The target was a HEXXH motif domain-containing protein from Burkholderia glumae, possibly a single domain of it: MNWPLTGDKLQSMVLVNGEIDVSWIFLLDKLVHEAAHTYLYGINLREELVHNGPDLKYASPLRRDDRDMLAIYHATFVIQRLIVAFSQILDRAELSNEDRSTIRELLALYGSRLDAGFLTIERHGALSDVAWDLIREGQEHAKSLASC

The starting design was a minibinder of 75 residues: SELLKRLELILDIIEYVFNRDKGYDKYLKAKVKEGKNKFILYVLTNSEDSDVHILVVVDKKGKLISLTPIETIKQ

Folding the sequences together gives this model.
């Protein structure tokens, strides 16, 4: 089954480790995912971020089947914000060596997926100015953190 | 209350992640409330016409019990 990269993959990693502390890593991941949708929905109340229609599909960075541009924009935005969130945890939390290693693996995974969605948006996206600003600034920030 | 501190850190990170976009007056507020046998986390959007809440319930061991988006229309 092709799951969204962030949620399903993290859940599998948590089960393999079997530690109670890794459940909060899962919580952070789920919260960022849902908060990202909520954040973008709030902006959409004022303007349409993605003008592309739902009929055209493109390769997804997260799933095997093709997805419309709105889904790719959301997925790319989520990945960008997950990289920021997990970078903050590495800087701010007292972590076991195992938790630190788990978070570094997640950052490497999200970093490896970061460019695919963004390149699709750059090539095919018909976005508002706000949507361009958000995704481009987020891409630059996330890439700087993922390379560390 | 070591779990509470960890939940507060998670919520601080959520606010940091989504309140970075200067020039846009969107933000998230996040709070944790300790209940009898659980923690309840609220993640709120900045909206004057409706609230989209992410209601999160975590047990006292830190396990995620539920995560539910709830939309409430303001009067």
């Amino acid at each position: 089954m092709n799951w969204p990269l962030t949620g399903d993959k993290l859940q599998s990693m948590v089960l393999v480790n079997g530690e109670i502390d890794v459940s909060w890593i899962f919580l952070l991941d789920k919260l960022v995912h849902e908060a990202a949708h909520t954040y973008l929905y709030g902006i959409n109340l004022r303007e349409e971020l993605v003008h592309n229609g739902p009929d055209l599909k493109y390769a997804s960075p997260l799933r095997r089947d093709d997805r419309d541009m709105l889904a790719i924009y959301h997925a790319t935005f989520v990945i960008q914000r997950l990289i920021v969130a997990f970078s903050q945890i590495l800087d701010r939390a007292e972590l076991s060596n195992e938790d630190r290693s788990t978070i570094r693996e997640l950052l490497a995974l999200y970093g490896s997926r970061l460019d695919a969605g963004f390149l699709t948006i750059e090539r095919h996206g018909a976005l508002s100015d706000v949507a361009w600003d958000l995704i481009r600034e987020g891409q630059e920030h996330a890439k700087s953190l993922a390379s560390c | 209350s070591e779990l509470l501190k960890r939940l507060e850190l998670i919520l601080d990170i959520i606010e940091y992640v989504f309140n970075r976009d200067k020039g846009y007056d969107k933000y998230l507020k996040a709070k944790v409330k300790e209940g009898k046998n659980k923690f309840i986390l609220y993640v709120l959007t900045n909206s004057e016409d409706s609230d989209v809440h992410i209601l999160v319930v975590v047990d006292k061991k830190g396990k995620l019990i539920s995560l539910t988006p709830i939309e409430t229309i303001k009067q």

The site was largely helical. The binder's first helix lay along a hydrophobic surface formed by target Trp24, Leu28, Leu31, Val32, Ala85 and Ile89. The loop after it reached target Tyr39, Arg81 and His141, while the binder's strands rested on target Lys30, Glu34 and Thr38. Nothing was measured in a laboratory: structures and outcomes alike came from computational prediction.

Each candidate was built on the current lead, initially the starting design, and compared with it.

## Candidate 1

G23Y/A30K made predicted binding weaker. The binder's new Tyr23 reached target Val130 and Leu134, where glycine had made no steady contact, while its Lys30 stayed clear of the target. However, the binder shifted and lost hydrogen bonds to target Arg81 and Tyr39, which may have outweighed the added packing. Neither change was kept.

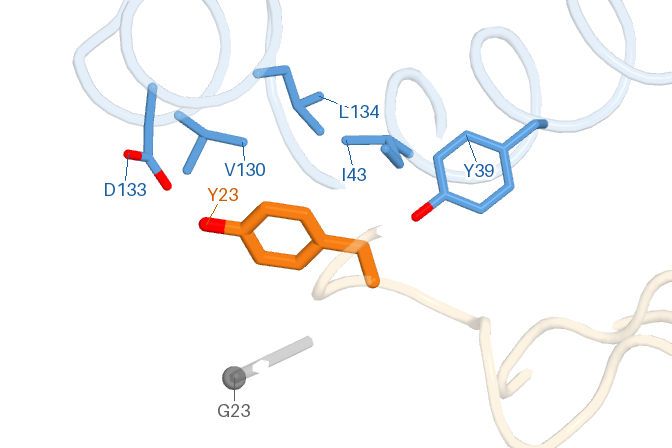
G23Y near target Ile43, Val130 and Leu134, with the old binder laid onto the new pose, the old side chain gray, the new one orange and target residues blue. Each close-up shows one of several predicted models, with close polar atoms joined by dashes; the description keeps to bonds found in a majority of the models.

## Candidate 2

K26W/E71D was predicted to be tolerated, without gain, and was not adopted. Binder Trp26 covered target Tyr39, Gly42 and Ile43 as the lysine had, adding a hydrogen bond to the Tyr39 backbone. Neither acid at binder position 71 made steady contact. A lost salt bridge from binder Asp12 to target Arg92 may have offset any benefit.

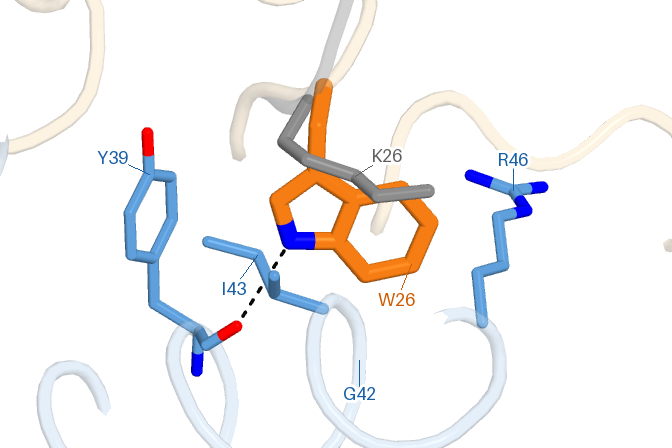
K26W beside target Tyr39, Gly42 and Ile43.

## Candidate 3

With I10W/I13Y/Y16S/L28S, the modelled interface deteriorated severely and the candidate was dropped. No reliable pose emerged, so only the old contacts offered clues. Binder Ile10 had rested on target Trp24 and Leu28, and Ile13 on target Ala85, Gln88 and Ile89. Two large aromatic rings probably crowded this face, while Ser16 was too short to replace the tyrosine's packing against target Val84 and Gln88.

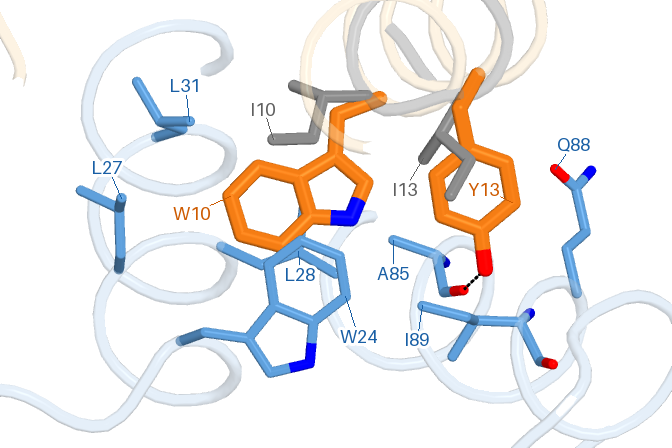
I13Y and I10W among target Trp24, Leu28, Ala85 and Ile89.

## Candidate 4

The calculation disfavored F18A/S47Q, and the current lead stayed. Binder Phe18 had filled a pocket lined by target Val32, Ala35, Ala36, Tyr39, Phe77 and Arg81. Alanine only brushed Tyr39 and Arg81, and the binder shifted, losing the backbone hydrogen bond from its Val17 to Arg81. The emptied pocket seemed the likelier cause, since binder Ser47 had merely grazed target Leu45.

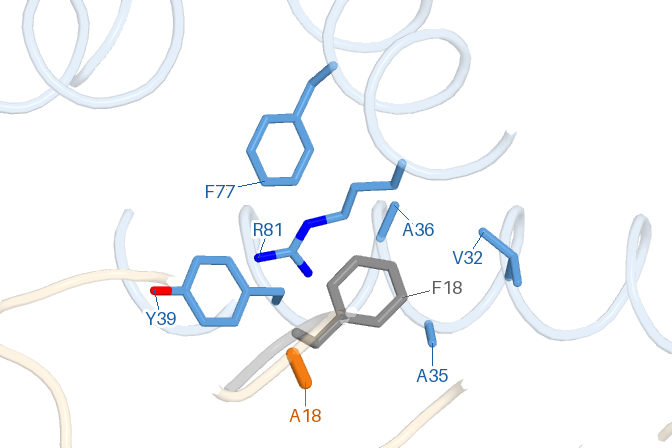
F18A among target Val32, Ala35, Tyr39, Phe77 and Arg81.

## Candidate 5

Computed binding went down with L11S/D12E/V17Y/P69K, which was set aside. Binder Glu12 preserved the salt bridge to target Arg92, and Lys69 formed one with target Glu34. Binder Tyr17 hydrogen-bonded to target Gln88 but gave up the valine's packing on Arg81 and Ala85. The pose moved and other helix contacts disappeared, suggesting that new polar links could not make up for a poorer fit.

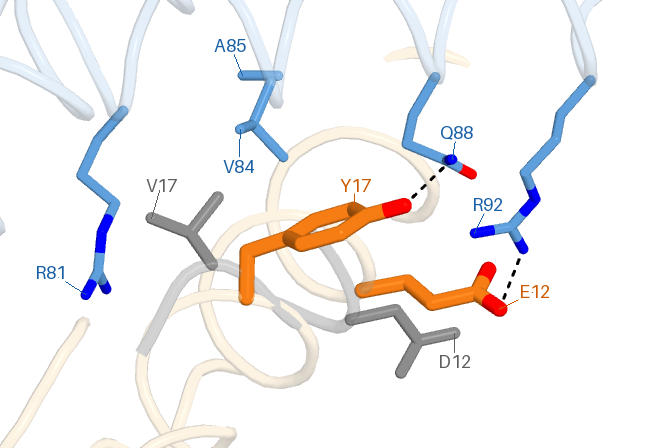
V17Y and D12E near target Arg81, Val84, Gln88 and Arg92.

## Candidate 6

Y24G/L28E/D49Y/L67I left predicted binding about the same and was not carried forward. Binder Gly24 gave up contact with target Val130, but the new Tyr49 reached that residue and Ile43. Binder Ile67 added target Leu31 to the leucine's contacts with Lys30 and Glu34. In the shifted pose, binder Arg20 lost its hydrogen bond to target His141, so gains and losses apparently cancelled.

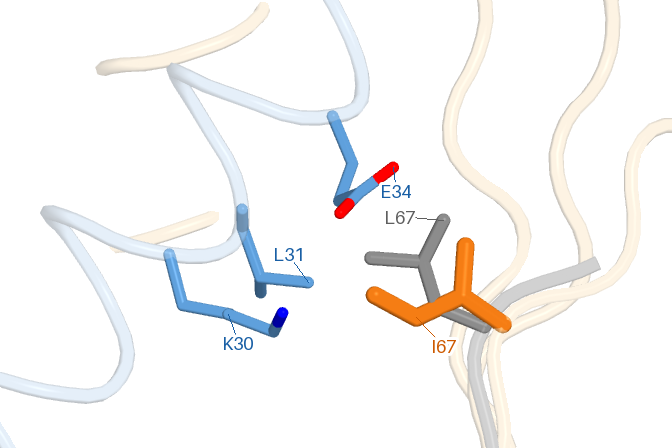
L67I beside target Lys30, Leu31 and Glu34, with the old binder laid onto the new pose.

## Candidate 7

L9E/I14L/E48P/D49Y gave stronger predicted binding and became the current lead. Binder Pro48 and Tyr49 packed against target Arg46, the tyrosine also covering Leu45, where the two acids had offered almost no contact. Binder Leu14 kept the isoleucine's hold on target Leu31 and Val32, whereas Glu9 surrendered the leucine's packing on target Ile89 and Arg92. The rings in the loop were a plausible source of the gain, though no change was tested alone.

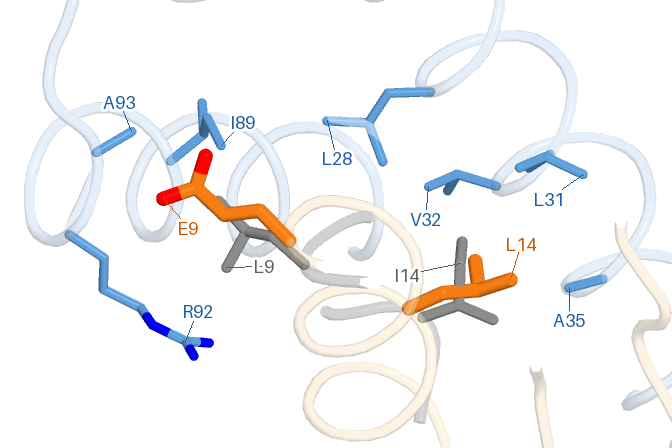
I14L and L9E near target Leu31, Val32, Ile89, Arg92 and Ala93.

## Candidate 8

E9A/I10V/S50A/E71K was predicted to be damaging and was discarded. Binder Val10, one carbon smaller than isoleucine, still met target Leu28 but no longer reached Trp24. Binder Arg6 also lost a hydrogen bond to the backbone of target Glu94. The other changed positions made little or no contact, which pointed to a loosening at this end of the helix.

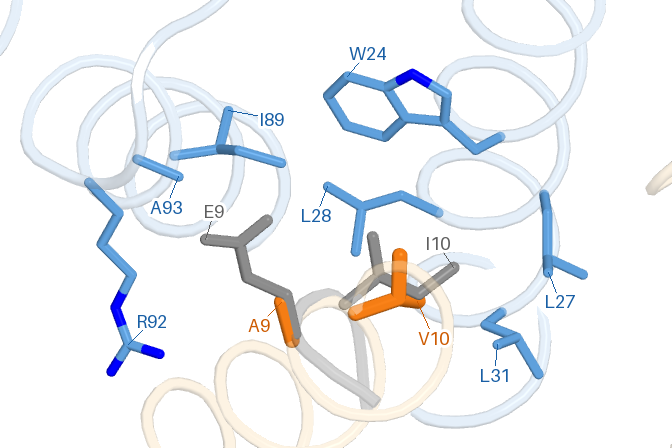
I10V and E9A near target Trp24, Leu28, Arg92 and Ala93.

## Candidate 9

The modelled interface deteriorated with L7I/K31V, so neither change was retained. Binder position 7 only skimmed target Leu27 with either side chain, and binder position 31 had no steady partner. The contacts did not explain the result.

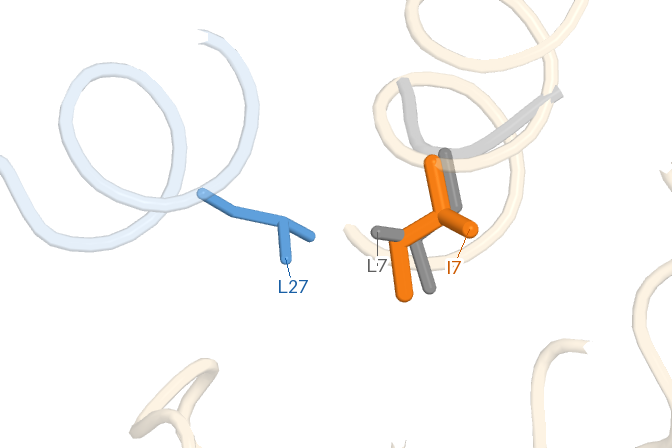
L7I beside target Leu27.

## Candidate 10

F18M/D21P/V58T/L67I made predicted binding much weaker and was rejected. Binder Met18 kept target Ala35, Ala36 and Tyr39 but lost Val32, Phe77 and Arg81. Binder Pro21 could supply neither the aspartate's hydrogen bond to Tyr39 nor its salt bridge to Arg81, and the backbone bond from binder Val17 to Arg81 also vanished. Since the other two changes preserved their contacts, the damage probably centered on this arginine.

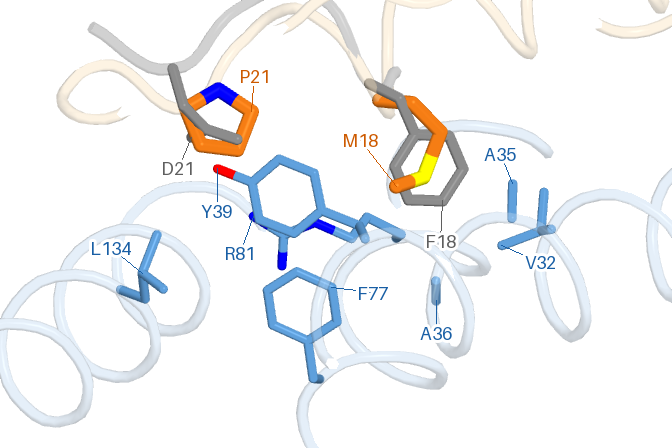
F18M and D21P around target Val32, Tyr39, Phe77 and Arg81.

## Candidate 11

The calculation strongly disfavored R6Y/I13V/F18W/L67A, leaving the current lead in place. Binder Tyr6 still lay on target Trp24 but lost the arginine's bond to Glu94, and binder Ala67 fell short of target Lys30 and Glu34. Binder Val13 kept the isoleucine's partners. Binder Trp18 retained most of the pocket contacts, yet its bulk may have disturbed nearby Asp21, which no longer hydrogen-bonded to target Tyr39.

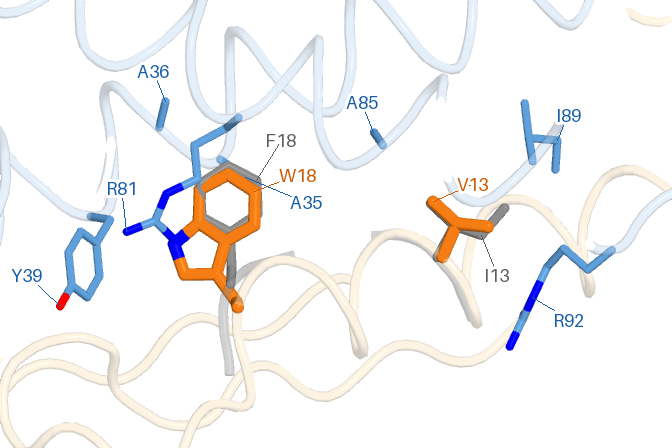
F18W and I13V near target Ala35, Tyr39, Arg81, Ala85 and Ile89.

## Candidate 12

Computed binding fell steeply with R6N/D12Y/D21I/G62W, and it went no further. Binder Asn6 lost both target Trp24 and Glu94. Binder Ile21 packed on target Tyr39, Phe77 and Arg81, but without the aspartate's hydrogen bond or salt bridge. Binder Tyr12 and Trp62 found packing on target Arg92 and Trp24 in a shifted pose, which apparently could not replace the lost polar anchors.

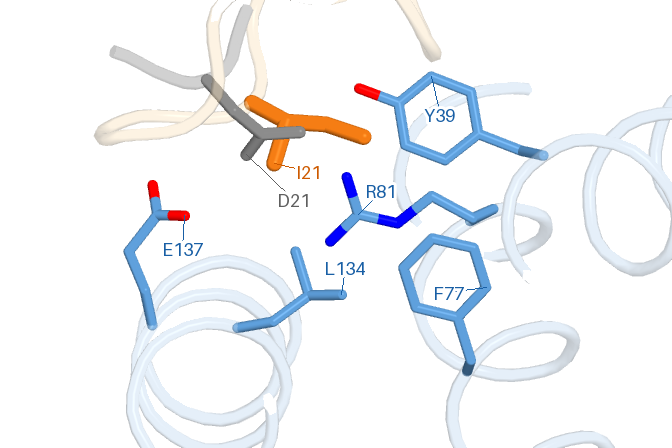
D21I among target Tyr39, Phe77 and Arg81.

## Candidate 13

For R6V/Y16M, predicted binding was weaker, and the pair was not kept. Binder Val6 still touched target Trp24 but had no side-chain donor for the Glu94 backbone. Binder Met16 held target Gln88 while losing Val84, which the broad tyrosine ring had also covered. Either loss could have been responsible.

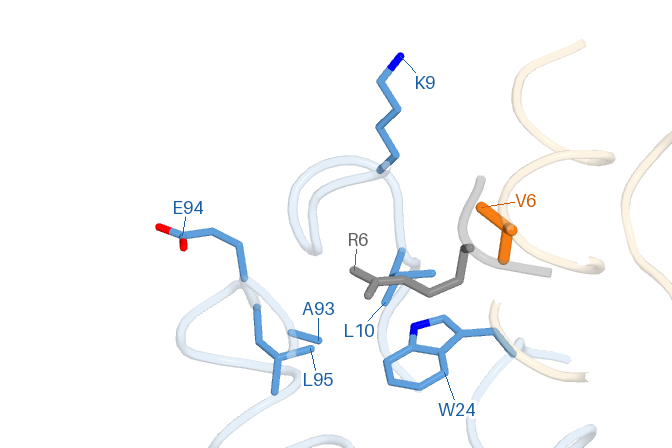
R6V near target Trp24, Ala93 and Glu94.

## Candidate 14

I13V/K33I/K63N/P69S was favored by the calculation and took over as the current lead. Binder Val13 met target Ala85, Gln88 and Ile89 just as isoleucine had, and the other changed residues made at most glancing contact. Binder Leu41 gained target Leu27, while binder Phe18 lost target Tyr39. These small differences gave no clear reason for the gain, but valine's presence here suggested that it had not driven the decline in candidate 11.

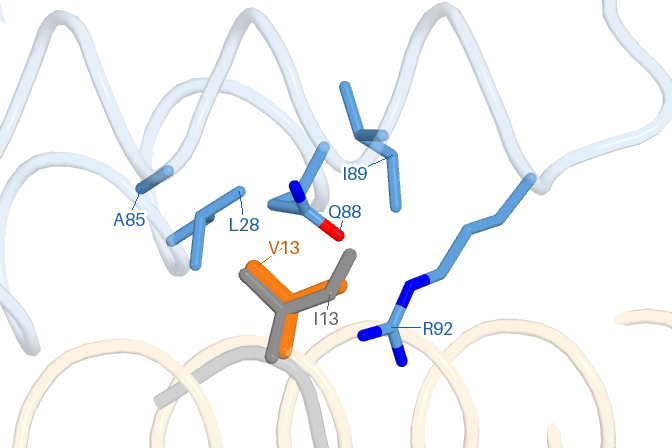
I13V against target Ala85, Gln88 and Ile89.

## Candidate 15

The modelled interface improved with G23Y/L64V, and both changes entered the current lead. Binder Tyr23 spread over target Ile43, Val130 and Leu134, a hydrophobic patch well suited to an aromatic ring. Binder Val64 packed on target Val22 and Leu27, where leucine had only grazed Phe26 and Lys30. The pose shifted, returning binder Phe18 to target Tyr39.

Unlike in candidate 1, the tyrosine arrived without costing the hydrogen bonds to target Arg81 and Tyr39. Its value may therefore have depended on the accompanying change or on the altered background.

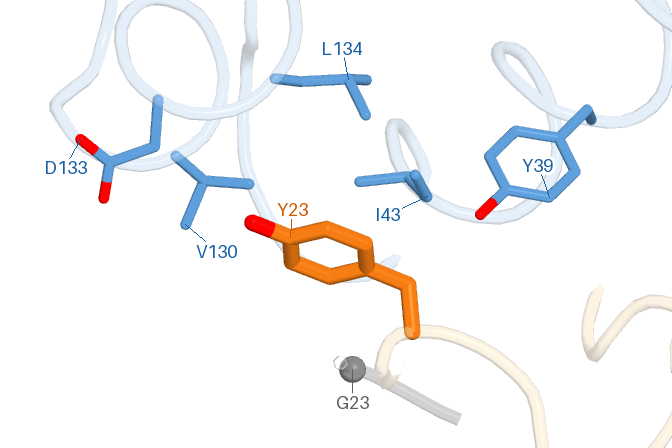
G23Y beside target Ile43, Val130 and Leu134.

## Candidate 16

F18W/L41A/I65L/E71D was predicted to be highly damaging and was abandoned. Binder Trp18 touched the same target residues as phenylalanine, but the binder moved, breaking the bond from its Val17 backbone to target Arg81 and pulling its Tyr23 off target Ile43. As in candidate 11, the larger ring may have displaced its neighbors. Binder Asp71 also lost the glutamate's packing on target Trp3, so the blame could not be assigned to one change.

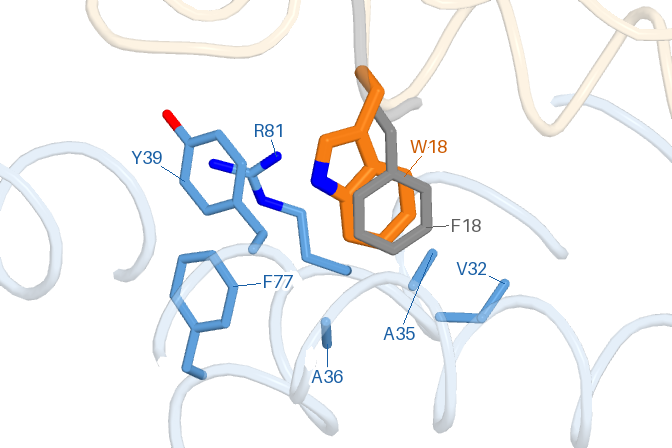
F18W among target Val32, Ala35, Tyr39 and Arg81.

## Candidate 17

R6K/R20L/P48E/I65L sent computed binding down sharply, and the current lead stood. Binder Lys6 reproduced the arginine's contacts with target Trp24 and Glu94. Binder Leu20, however, could not hydrogen-bond to target His141, and binder Glu48 exchanged proline's packing on target Gly42 for a salt bridge to Arg46. The missing hydrogen bond and a more flexible loop were both possible causes.

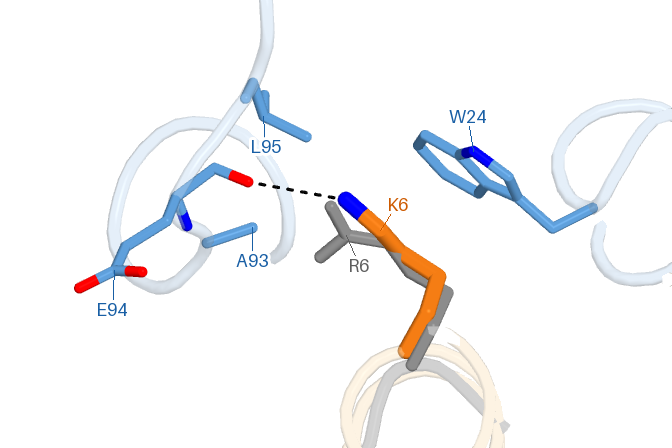
R6K near target Trp24 and Glu94.

## Candidate 18

V43I/I65L made no appreciable difference to predicted binding and was not adopted. Binder Ile43 turned a light touch on target Leu31 into packing, apparently too small an addition to matter. Binder Leu65 made no steady contact, and its tolerance here suggested that other changes had caused the declines in candidates 16 and 17.

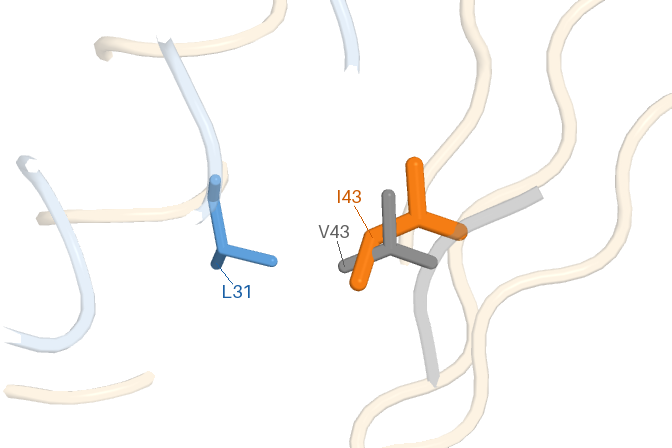
V43I beside target Leu31.

## The resulting design

Candidate 15 was the best overall, with a confidently modelled interface and much stronger predicted binding than the starting design. It combined L9E/I14L/E48P/D49Y, I13V/K33I/K63N/P69S and G23Y/L64V.

Its sequence was: SELLKRLEEILDVLEYVFNRDKYYDKYLKAKVIEGKNKFILYVLTNSPYSDVHILVVVDKKGNVISLTSIETIKQ

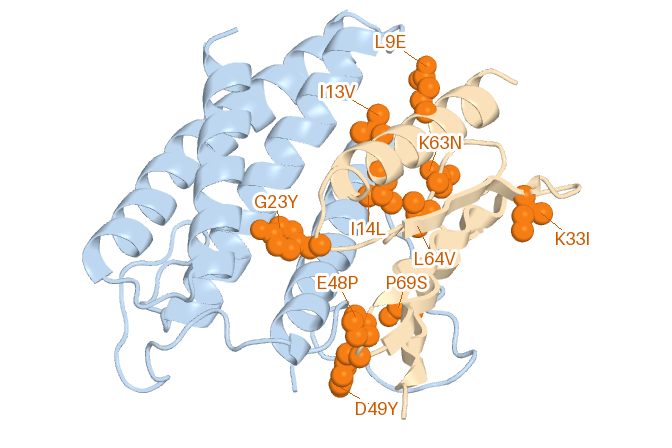
The whole final complex, with the target pale blue, the binder pale orange and side chains that differ from the start as orange spheres.

## What the target wanted

The predictions favored a helix with closely fitting hydrophobic side chains: binder Ile10 against target Trp24 and Leu28, Val13 against Ala85 and Ile89, Leu14 against Leu31 and Val32, and Tyr16 and Val17 beside Val84. At the center, binder Phe18 occupied the pocket between target Val32, Tyr39 and Arg81. Every candidate replacing it, whether with alanine, methionine or tryptophan, was disfavored.

Around this core, the calculation favored retaining polar anchors. Binder Asp21 engaged target Tyr39 and Arg81, the Val17 backbone also held Arg81, Arg20 reached target His141, and Arg6 linked target Trp24 with the Glu94 backbone. At the rim, the favored design placed rings on hydrophobic surface, with binder Tyr23 and Tyr24 around target Ile43, Tyr27 on Tyr39, Pro48 on Gly42 and Tyr49 on Leu45. Smaller aliphatic residues, binder Val56 and Val64, covered target Leu27.

The predictions argued against large aromatics at binder positions 10, 13 and 17, against trading the polar anchors for nonpolar side chains, and against counting on a new salt bridge to repay lost packing. Because the changes came in groups, these preferences remained inferences, best supported at binder positions 6, 18 and 21, where several different replacements all appeared in disfavored candidates.